Target sequence: MANSSQLLKGILEGCILKIISRKETYGYELYNSLKLTGFEDLPEGTLYPLLIRLEKNGLLSSVSRNSPFGPKRKYYSLTKLGEEELLEFCASWSKISESVNKVLED

Starting antibody Fv sequence: VH: QLQLQESGPGLVKPSETLTLTCTVSGGSISSGFPKWVWIRQPPGKGLEWIGHIFGGRKTNYNPSLKSRVTVSVDTSKNQFSLKLNSVAATDTALYYCARLRRSFLGLAFDIWGQGTLVTVSS VL: QSALTQPASVSGSPGQSITISCTGTSSVVFSDPYVSWYQQHPGKAPELMIYKASTRPSGVSDRFSGSKSGNTASLTISGLQAEDEADYYCSSVDRDGDTVFGGGTKLTVL

The predicted pose of the binder on its target:
């Protein structure tokens, strides 16, 4: 499992964009989605700085909504720029992962 | 070694349609997800973004030109094209094609064509 | 009216340093990943000098440096040479991902 923040850094941002592209998502829901897909050792505080950076870079937008069961939650959606960045990430990942897998073959 | 080369007429009459083609060599126009971009520069003036095509089919255009401009891709010829309808003297400019490379960590016009001068004159 | 504002001209003597500013309005996504600078000599296509606000591509002299603070980016040219005489453009994107160019700055080397 990847404990190194450097190995995961760009990959997590791409994964965040993908999950949010499927539907509007809040931070805890996103965290749980990543853990269920296989990021089992992801520290709970890892995502907040990434969400801030993605929103600052214009890739995400957010709204706060009331919740009947707790405090307001900040919901994230992809912007048009974010959708374009996700397509670039998927293409880049496909190429990089193919190359890495070739190197790692026995 | 990817290169871009503009081609098309140097002189166009007012009210006619300007068509320019940018040929991509040393790589595939279908590779990756860059934007393929048209930019122009009227004599003595700055760079003006005309529009782009992304993912082979998604286009965006400068609002000031949107009603007259079409950008398209022909993957079989490894080319993308600019069509500008109803040209006037104010459309006289150097026309560039360029690649806007997107990555998660940066965005830049990394490759430009040489440019082609188009004069609109009676 | 351009959403990226540059001075129309700057000048300097050989060996000096000069700085060209680029200021974005609120309509521009003015974050480091999207800020780039281009040099254009007369009769030639623009060339990329700086991207990601401060990164030089391979082959660009280390006399060129970029920085950004708030909504203003700066291109600094140290050790000014006659060949640096050119037009300089900053670029970014708007919130739709569409390209925005600054109006350009003519650098004169005295």
């Amino acid at each position: 499992m990847a404990n190194s923040s450097q190995l995961l850094k760009g990959i997590l941002e791409g994964c965040i964009l993908k999950i949010i592209s499927r539907k509007e998502t809040y931070g805890y829901e996103l965290y749980n989605s990543l853990k269920l897909t296989g990021f089992e050792d992801l520290p709970e505080g890892t995502l907040y700085p990434l969400l801030i950076r993605l929103e600052k870079n214009g890739l995400l937008s957010s709204v706060s909504r009331n919740s009947p069961f707790g405090p307001k939650r900040k919901y994230y959606s992809l912007t048009k720029l974010g959708e374009e960045e996700l397509l670039e990430f998927c293409a880049s990942w496909s190429k990089i992962s193919e190359s890495v897998n070739k190197v790692l073959e026995d | 070694q990817l290169q871009l080369q503009e081609s098309g007429p140097g002189l166009v009459k007012p009210s006619e349609t300007l068509t320019l083609t940018c040929t991509v060599s040393g790589g595939s126009i279908s590779s990756g997800f860059p934007k393929w971009v048209w930019i122009r520069q009227p004599p003595g003036k700055g760079l003006e973004w005309i529009g782009h095509i992304f993912g082979g089919r998604k286009t965006n255009y400068n609002p000031s030109l949107k009603s007259r401009v079409t950008v398209s891709v022909d993957t079989s010829k490894n080319q993308f094209s600019l069509k500008l309808n109803s040209v006037a003297a104010t459309d006289t400019a150097l026309y560039y094609c360029a690649r806007l490379r997107r990555s998660f960590l940066g965005l830049a016009f990394d490759i430009w064509g040489q440019g082609t001068l188009v004069t609109v004159s009676s | 009216q351009s959403a990226l504002t540059q001075p129309a001209s700057v000048s300097g003597s050989p060996g000096q340093s000069i700085t060209i500013s680029c200021t974005g309005t609120s309509s521009v996504v003015f974050s480091d990943p999207y800020v780039s600078w281009y040099q254009q000599h007369p009769g030639k296509a623009p060339e990329l000098m700086i991207y990601k606000a401060s990164t030089r591509p391979s082959g660009v002299s280390d006399r060129f440096s970029g920085s950004k603070s708030g909504n203003t980016a700066s291109l600094t040219i140290s050790g000014l040479q006659a060949e640096d005489e050119a037009d300089y453009y900053c670029s970014s994107v708007d919130r739709d991902g569409d390209t925005v160019f600054g109006g350009g700055t003519k650098l004169t080397v005295l």

The target is a PadR-like transcriptional regulator from Bacillota. The site is largely helical and has two parts: K56, N57 and the loop that follows them, and a stretch from T79 to S92 in which L81, L87 and A91 lie among several glutamates. Binder residues carry a VH or VL prefix, target residues carry none, and numbering is sequential along each chain. All structures and effects on binding are computational judgements drawn from predicted interfaces, not measurements.

In the starting design, which is the first lead, VH faces the acidic helix. VH K35 and VH R102 form salt bridges with E84 and E85, respectively, while VH F33, VH F54 and VH F104 supply aromatic packing. CDR-L1 meets K56 and N57, and both VL Y34 and VL V93 rest against L81.

VL S31->H, in CDR-L1, reduces predicted binding. The serine hydrogen-bonds to the backbone of K56 and lies against N57, whereas the histidine mutant cannot be placed on the target with confidence. A rigid imidazole ring may be hard to accommodate so close to the target backbone.

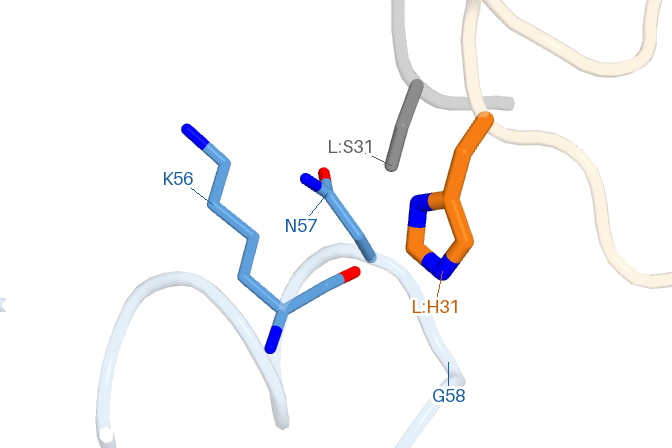
VL S31->H beside K56, N57 and G58, with the old side chain in gray, the new one in orange and target residues in blue. Throughout, dashed lines are the polar contacts of just the one model drawn; the text follows the consensus of the predictions, so the two can differ.

VL V29->A, in the same loop, ranks worse than the current lead. The valine only grazes N57 and G58, yet with alanine the model finds no reliable binding arrangement. The branched side chain may support the shape of CDR-L1, a role that its slight contact with the target would not reveal.

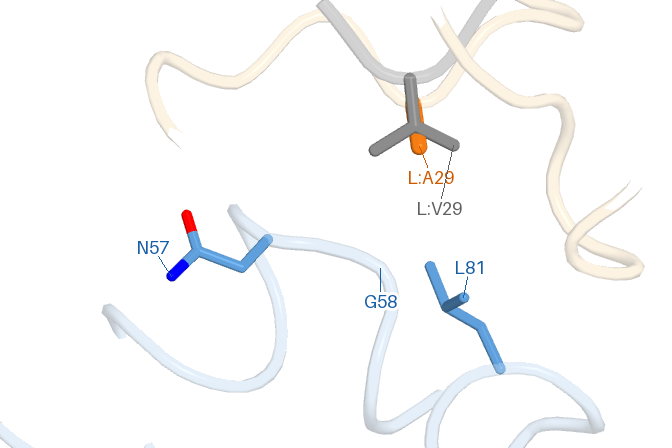
VL V29->A with N57, G58 and L81.

With VH F33->Y in CDR-H1, predicted binding is essentially unchanged. Phenylalanine lies against L87 and A91, while tyrosine contacts A91 and K95, farther along the target. One patch of packing appears to be traded for another of similar value, and the lead keeps phenylalanine.

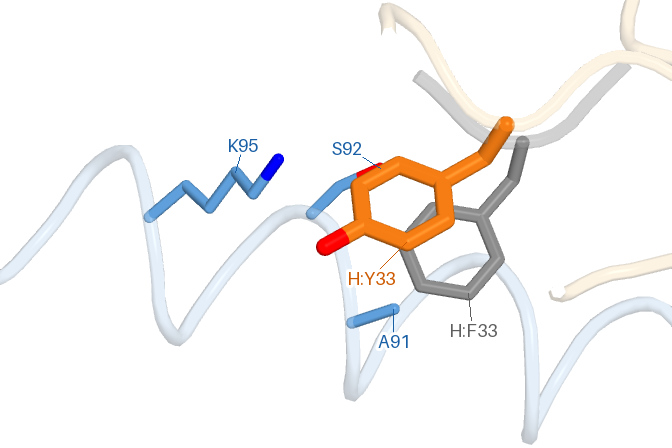
VH F33->Y near A91, S92 and K95, with the earlier binder laid onto the mutant's pose.

The modelled interaction gets weaker with VH R102->I in CDR-H3. Arginine pairs with E85 and leans on E88, but the isoleucine mutant has no dependable placement. A short, branched hydrocarbon offers these carboxylates neither charge nor hydrogen bonds, which probably makes it a poor neighbour for them.

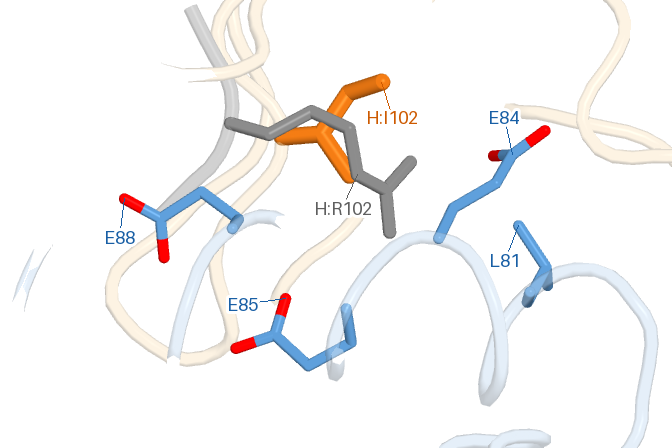
VH R102->I among L81, E84, E85 and E88.

VL S31->N ranks about level with the current lead. Asparagine preserves the hydrogen bond to the K56 backbone but gives up the packing against N57, and elsewhere VH F33 gains contact with E88. The small amide seems an adequate substitute for the hydroxyl, but it is not carried forward.

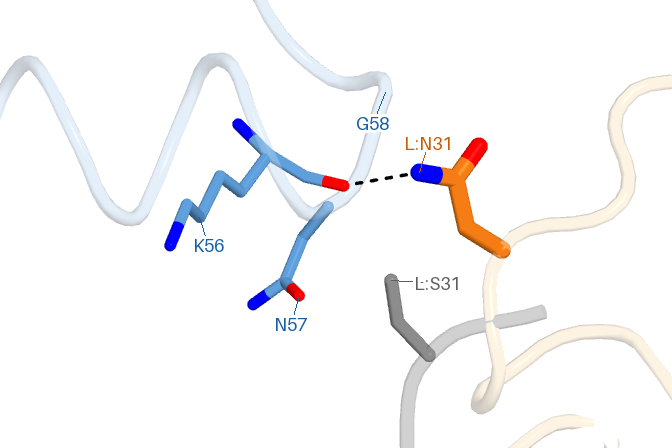
VL S31->N next to K56, N57 and G58.

VL S31->V also leaves predicted binding about the same. Valine keeps the N57 packing and loses the hydrogen bond, while E88 gains packing from VH F33 and a salt bridge from VH R102. The bond to K56 therefore looks dispensable, although those gains may offset its loss. Since serine, asparagine and valine are all tolerated and histidine is not, size or shape probably matters more here than polarity. Serine stays.

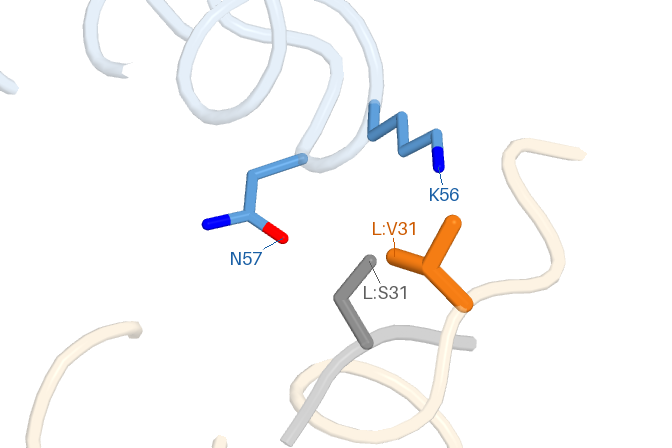
VL S31->V alongside K56 and N57.

VH S103->T, in CDR-H3, makes no clear difference to the ranking and is not retained. Serine is in marginal contact with E85 and E88, and threonine only brushes E85. The hydroxyl is conserved, and the added methyl group apparently finds little to engage or obstruct.

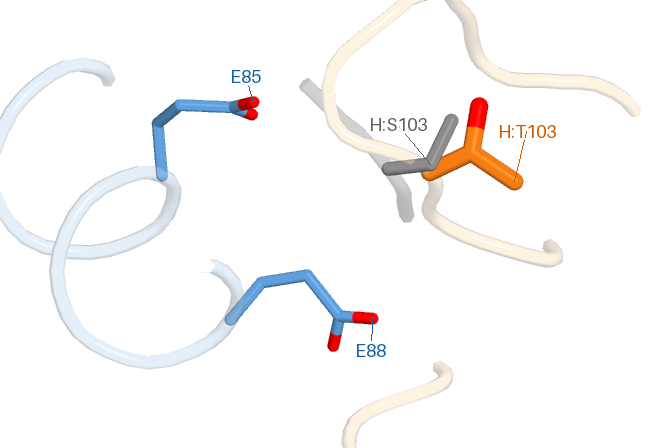
VH S103->T near E85 and E88.

The modelled interaction holds steady with VH R102->K. Lysine reproduces the salt bridge to E85 and lies along both E85 and E88, as might be expected of another long, flexible cation. Elsewhere, VL V29 settles against N57 and G58, VL R95 forms a backbone-to-backbone hydrogen bond with L81, and VL P33 loses its contact with N57. These shifts bring no net advantage, so arginine remains.

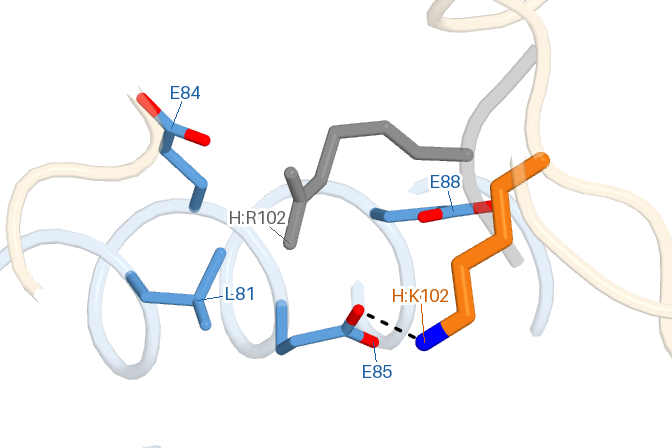
VH R102->K with L81, E84, E85 and E88.

VL Y34->S, in CDR-L1, is predicted to destabilize the complex. Tyrosine links the two parts of the site, hydrogen-bonding to the N57 backbone while packing against both N57 and L81. The serine mutant yields no trustworthy pose. Serine retains a hydroxyl, but presumably lacks both the reach to deliver it and the surface to cover the leucine.

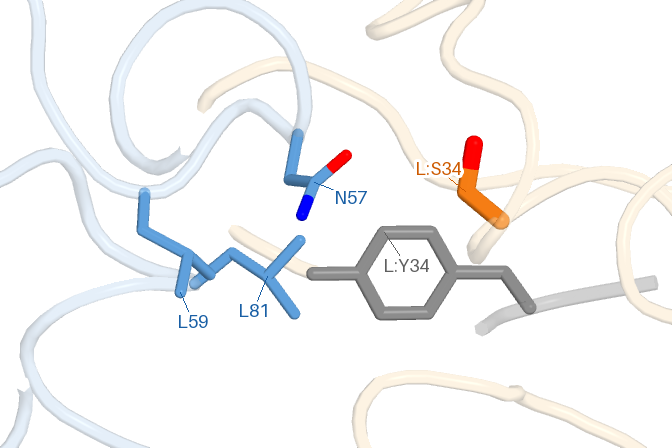
VL Y34->S beside N57, L59 and L81.

VL G97->H, in CDR-L3, ranks below the current lead. Glycine sits at the edge of contact with L81 and E84, and with histidine the binder's position becomes uncertain. A plausible reading is that the gap between this loop and the target is too narrow for a ring.

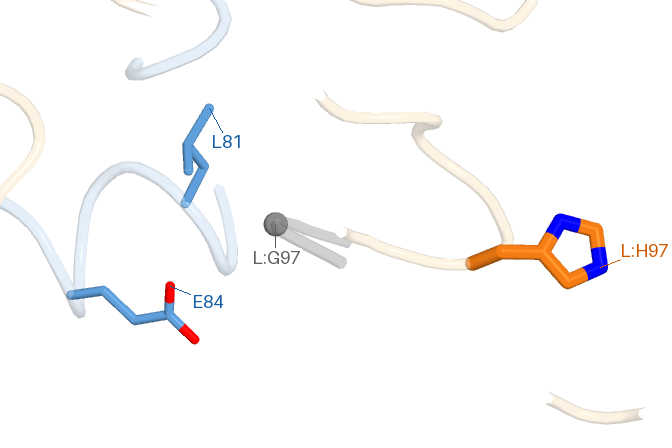
VL G97->H near L81 and E84, with the mutant laid onto the earlier design's pose.

Predicted binding is also reduced by VL G97->E. The light contact that glycine makes with L81 and E84 again gives way to a complex that cannot be modelled confidently. Glutamate adds bulk and would bring a negative charge close to E84, so crowding, repulsion or both could be responsible.

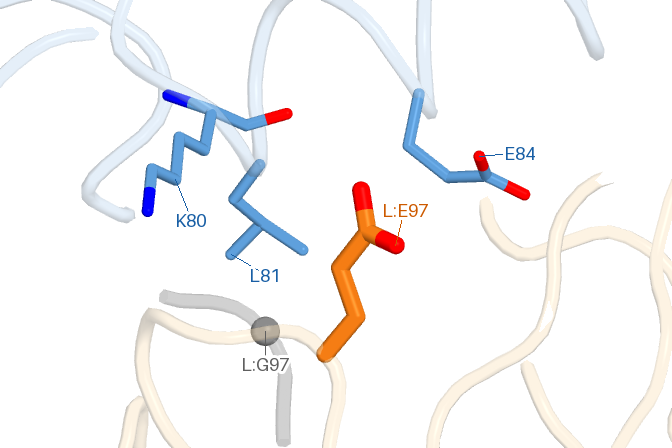
VL G97->E with K80, L81 and E84.

VH F54->L, in CDR-H2, improves predicted binding, and this mutant becomes the current lead. Leucine rests on E84 and L87 just as phenylalanine does, so the differences lie around it. VH K58 now packs against E84 and forms a salt bridge with it, VH F33 reaches E88, and VL P33 loses N57. The smaller side chain may preserve the hydrophobic contact while letting CDR-H2 fit more closely against the acidic helix.

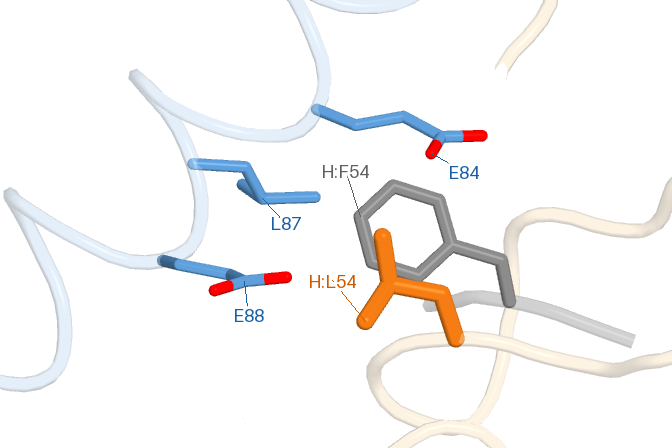
VH F54->L against E84, L87 and E88.

With VL D94->T in CDR-L3, the modelled interaction gets much stronger, and the mutation joins VH L54 in the lead. Both aspartate and threonine make only slight contact with L81, so direct contact does not explain the gain. The changes appear in CDR-H2: VH H52 hydrogen-bonds to E84, VH L54 extends its packing to E88, and VH K58 moves its salt bridge from E84 to E83. Threonine may alter the conformation of CDR-L3 and thereby the seating of the whole Fv. Removing a negative charge near an acidic surface could also contribute.

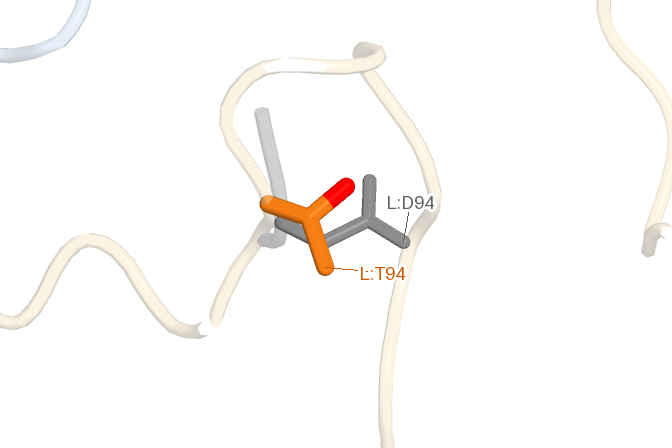
VL D94->T, with no target residue close enough to be drawn.

VH R102->H ranks about the same as the current lead and is not adopted. In this lead, arginine packs against E88 without the earlier salt bridge to E85, and histidine makes the same contact. A full positive charge thus seems unnecessary in this background. Arginine, lysine and histidine can all donate hydrogen bonds, which may be what separates them from isoleucine.

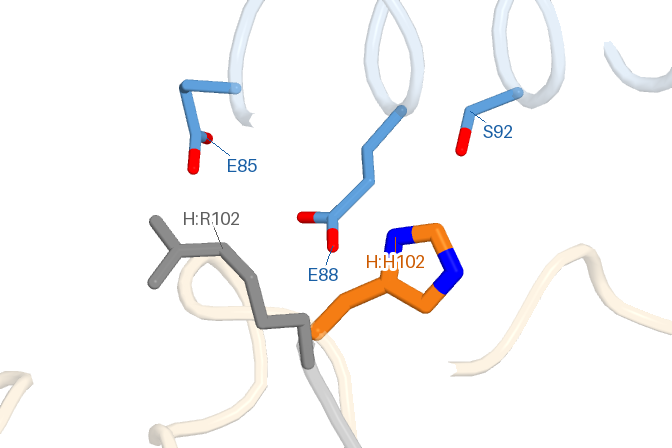
VH R102->H near E85, E88 and S92.

VL G97->A is predicted to stabilize the complex and is carried forward. Where glycine scarcely reaches L81 and E84, alanine packs against both. Together with the histidine and glutamate results, this suggests a small space that a methyl group fills and larger groups overfill, although those mutants were made on an earlier lead. Alanine may also make the loop less flexible.

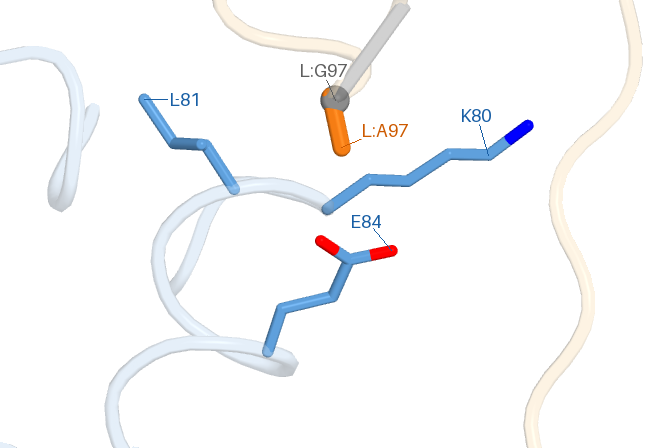
VL G97->A beside K80, L81 and E84.

VL T94->V ranks far worse than the current lead, so threonine is kept. Valine has the same marginal contact with L81, and VL A97 gains contact with K80, neither of which accounts for the loss. The two side chains are nearly identical in shape, which points to the threonine hydroxyl, perhaps acting through a hydrogen bond within the binder. Because valine is also uncharged, charge removal alone is unlikely to explain the advantage of threonine over aspartate.

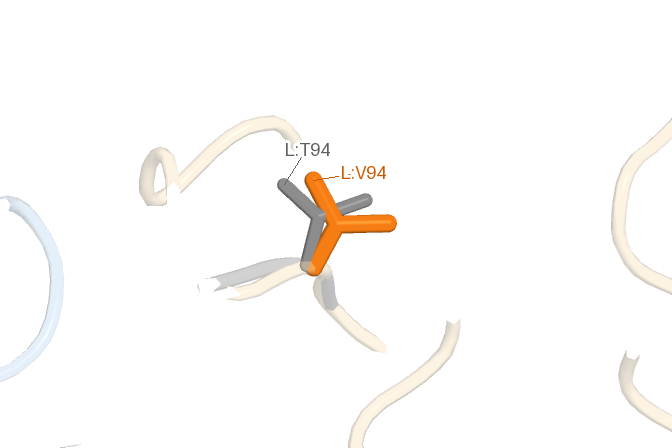
VL T94->V, with no target residue near enough to appear.

The best design overall combines VH F54->L, VL D94->T and VL G97->A. It ranks far better than the starting design, and its interface is predicted with confidence.

Its sequence is: VH: QLQLQESGPGLVKPSETLTLTCTVSGGSISSGFPKWVWIRQPPGKGLEWIGHILGGRKTNYNPSLKSRVTVSVDTSKNQFSLKLNSVAATDTALYYCARLRRSFLGLAFDIWGQGTLVTVSS VL: QSALTQPASVSGSPGQSITISCTGTSSVVFSDPYVSWYQQHPGKAPELMIYKASTRPSGVSDRFSGSKSGNTASLTISGLQAEDEADYYCSSVTRDADTVFGGGTKLTVL

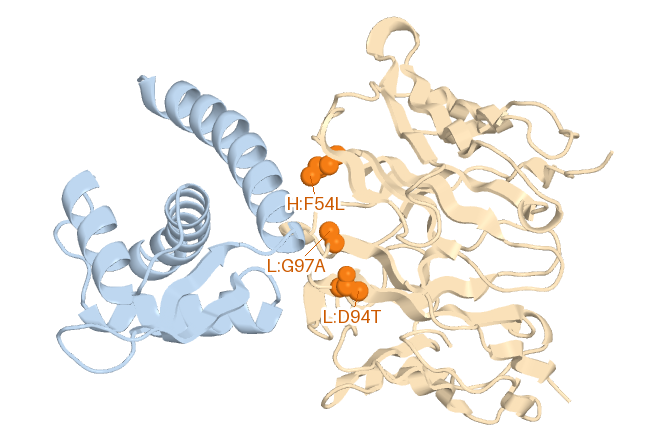
The whole final complex, with the target in pale blue, the binder in pale orange and the side chains that differ from the start as orange spheres.

The predictions favor a binder that meets the target's glutamates with basic and hydrogen-bonding groups while covering the leucines among them. In the best design, VH K35 forms salt bridges with E84 and E88, VH K58 pairs with E83, VH H52 hydrogen-bonds to E84, and VH S103 does so to E85 and E88. VH F33 and VH L54 cover L87, and VH F104 lies on S92. L81 is surrounded by VL Y34, VL V93 and VL A97, while the backbone of VL R95 bonds to that of K80 and L81. VL V29, VL S31 and VL Y34 hold N57.

The preferred side chains are leucine over phenylalanine at VH 54, threonine at VL 94 and alanine at VL 97, with tyrosine retained at VL 34 and valine at VL 29. There is more latitude at VH 33 (phenylalanine or tyrosine), VH 102 (arginine, lysine or histidine), VH 103 (serine or threonine) and VL 31 (a compact residue, polar or not). The predictions disfavor histidine at VL 31, bulky or acidic residues at VL 97, isoleucine at VH 102, shortened side chains at VL 29 or VL 34, and either aspartate or valine at VL 94, a position that matters greatly despite hardly meeting the target.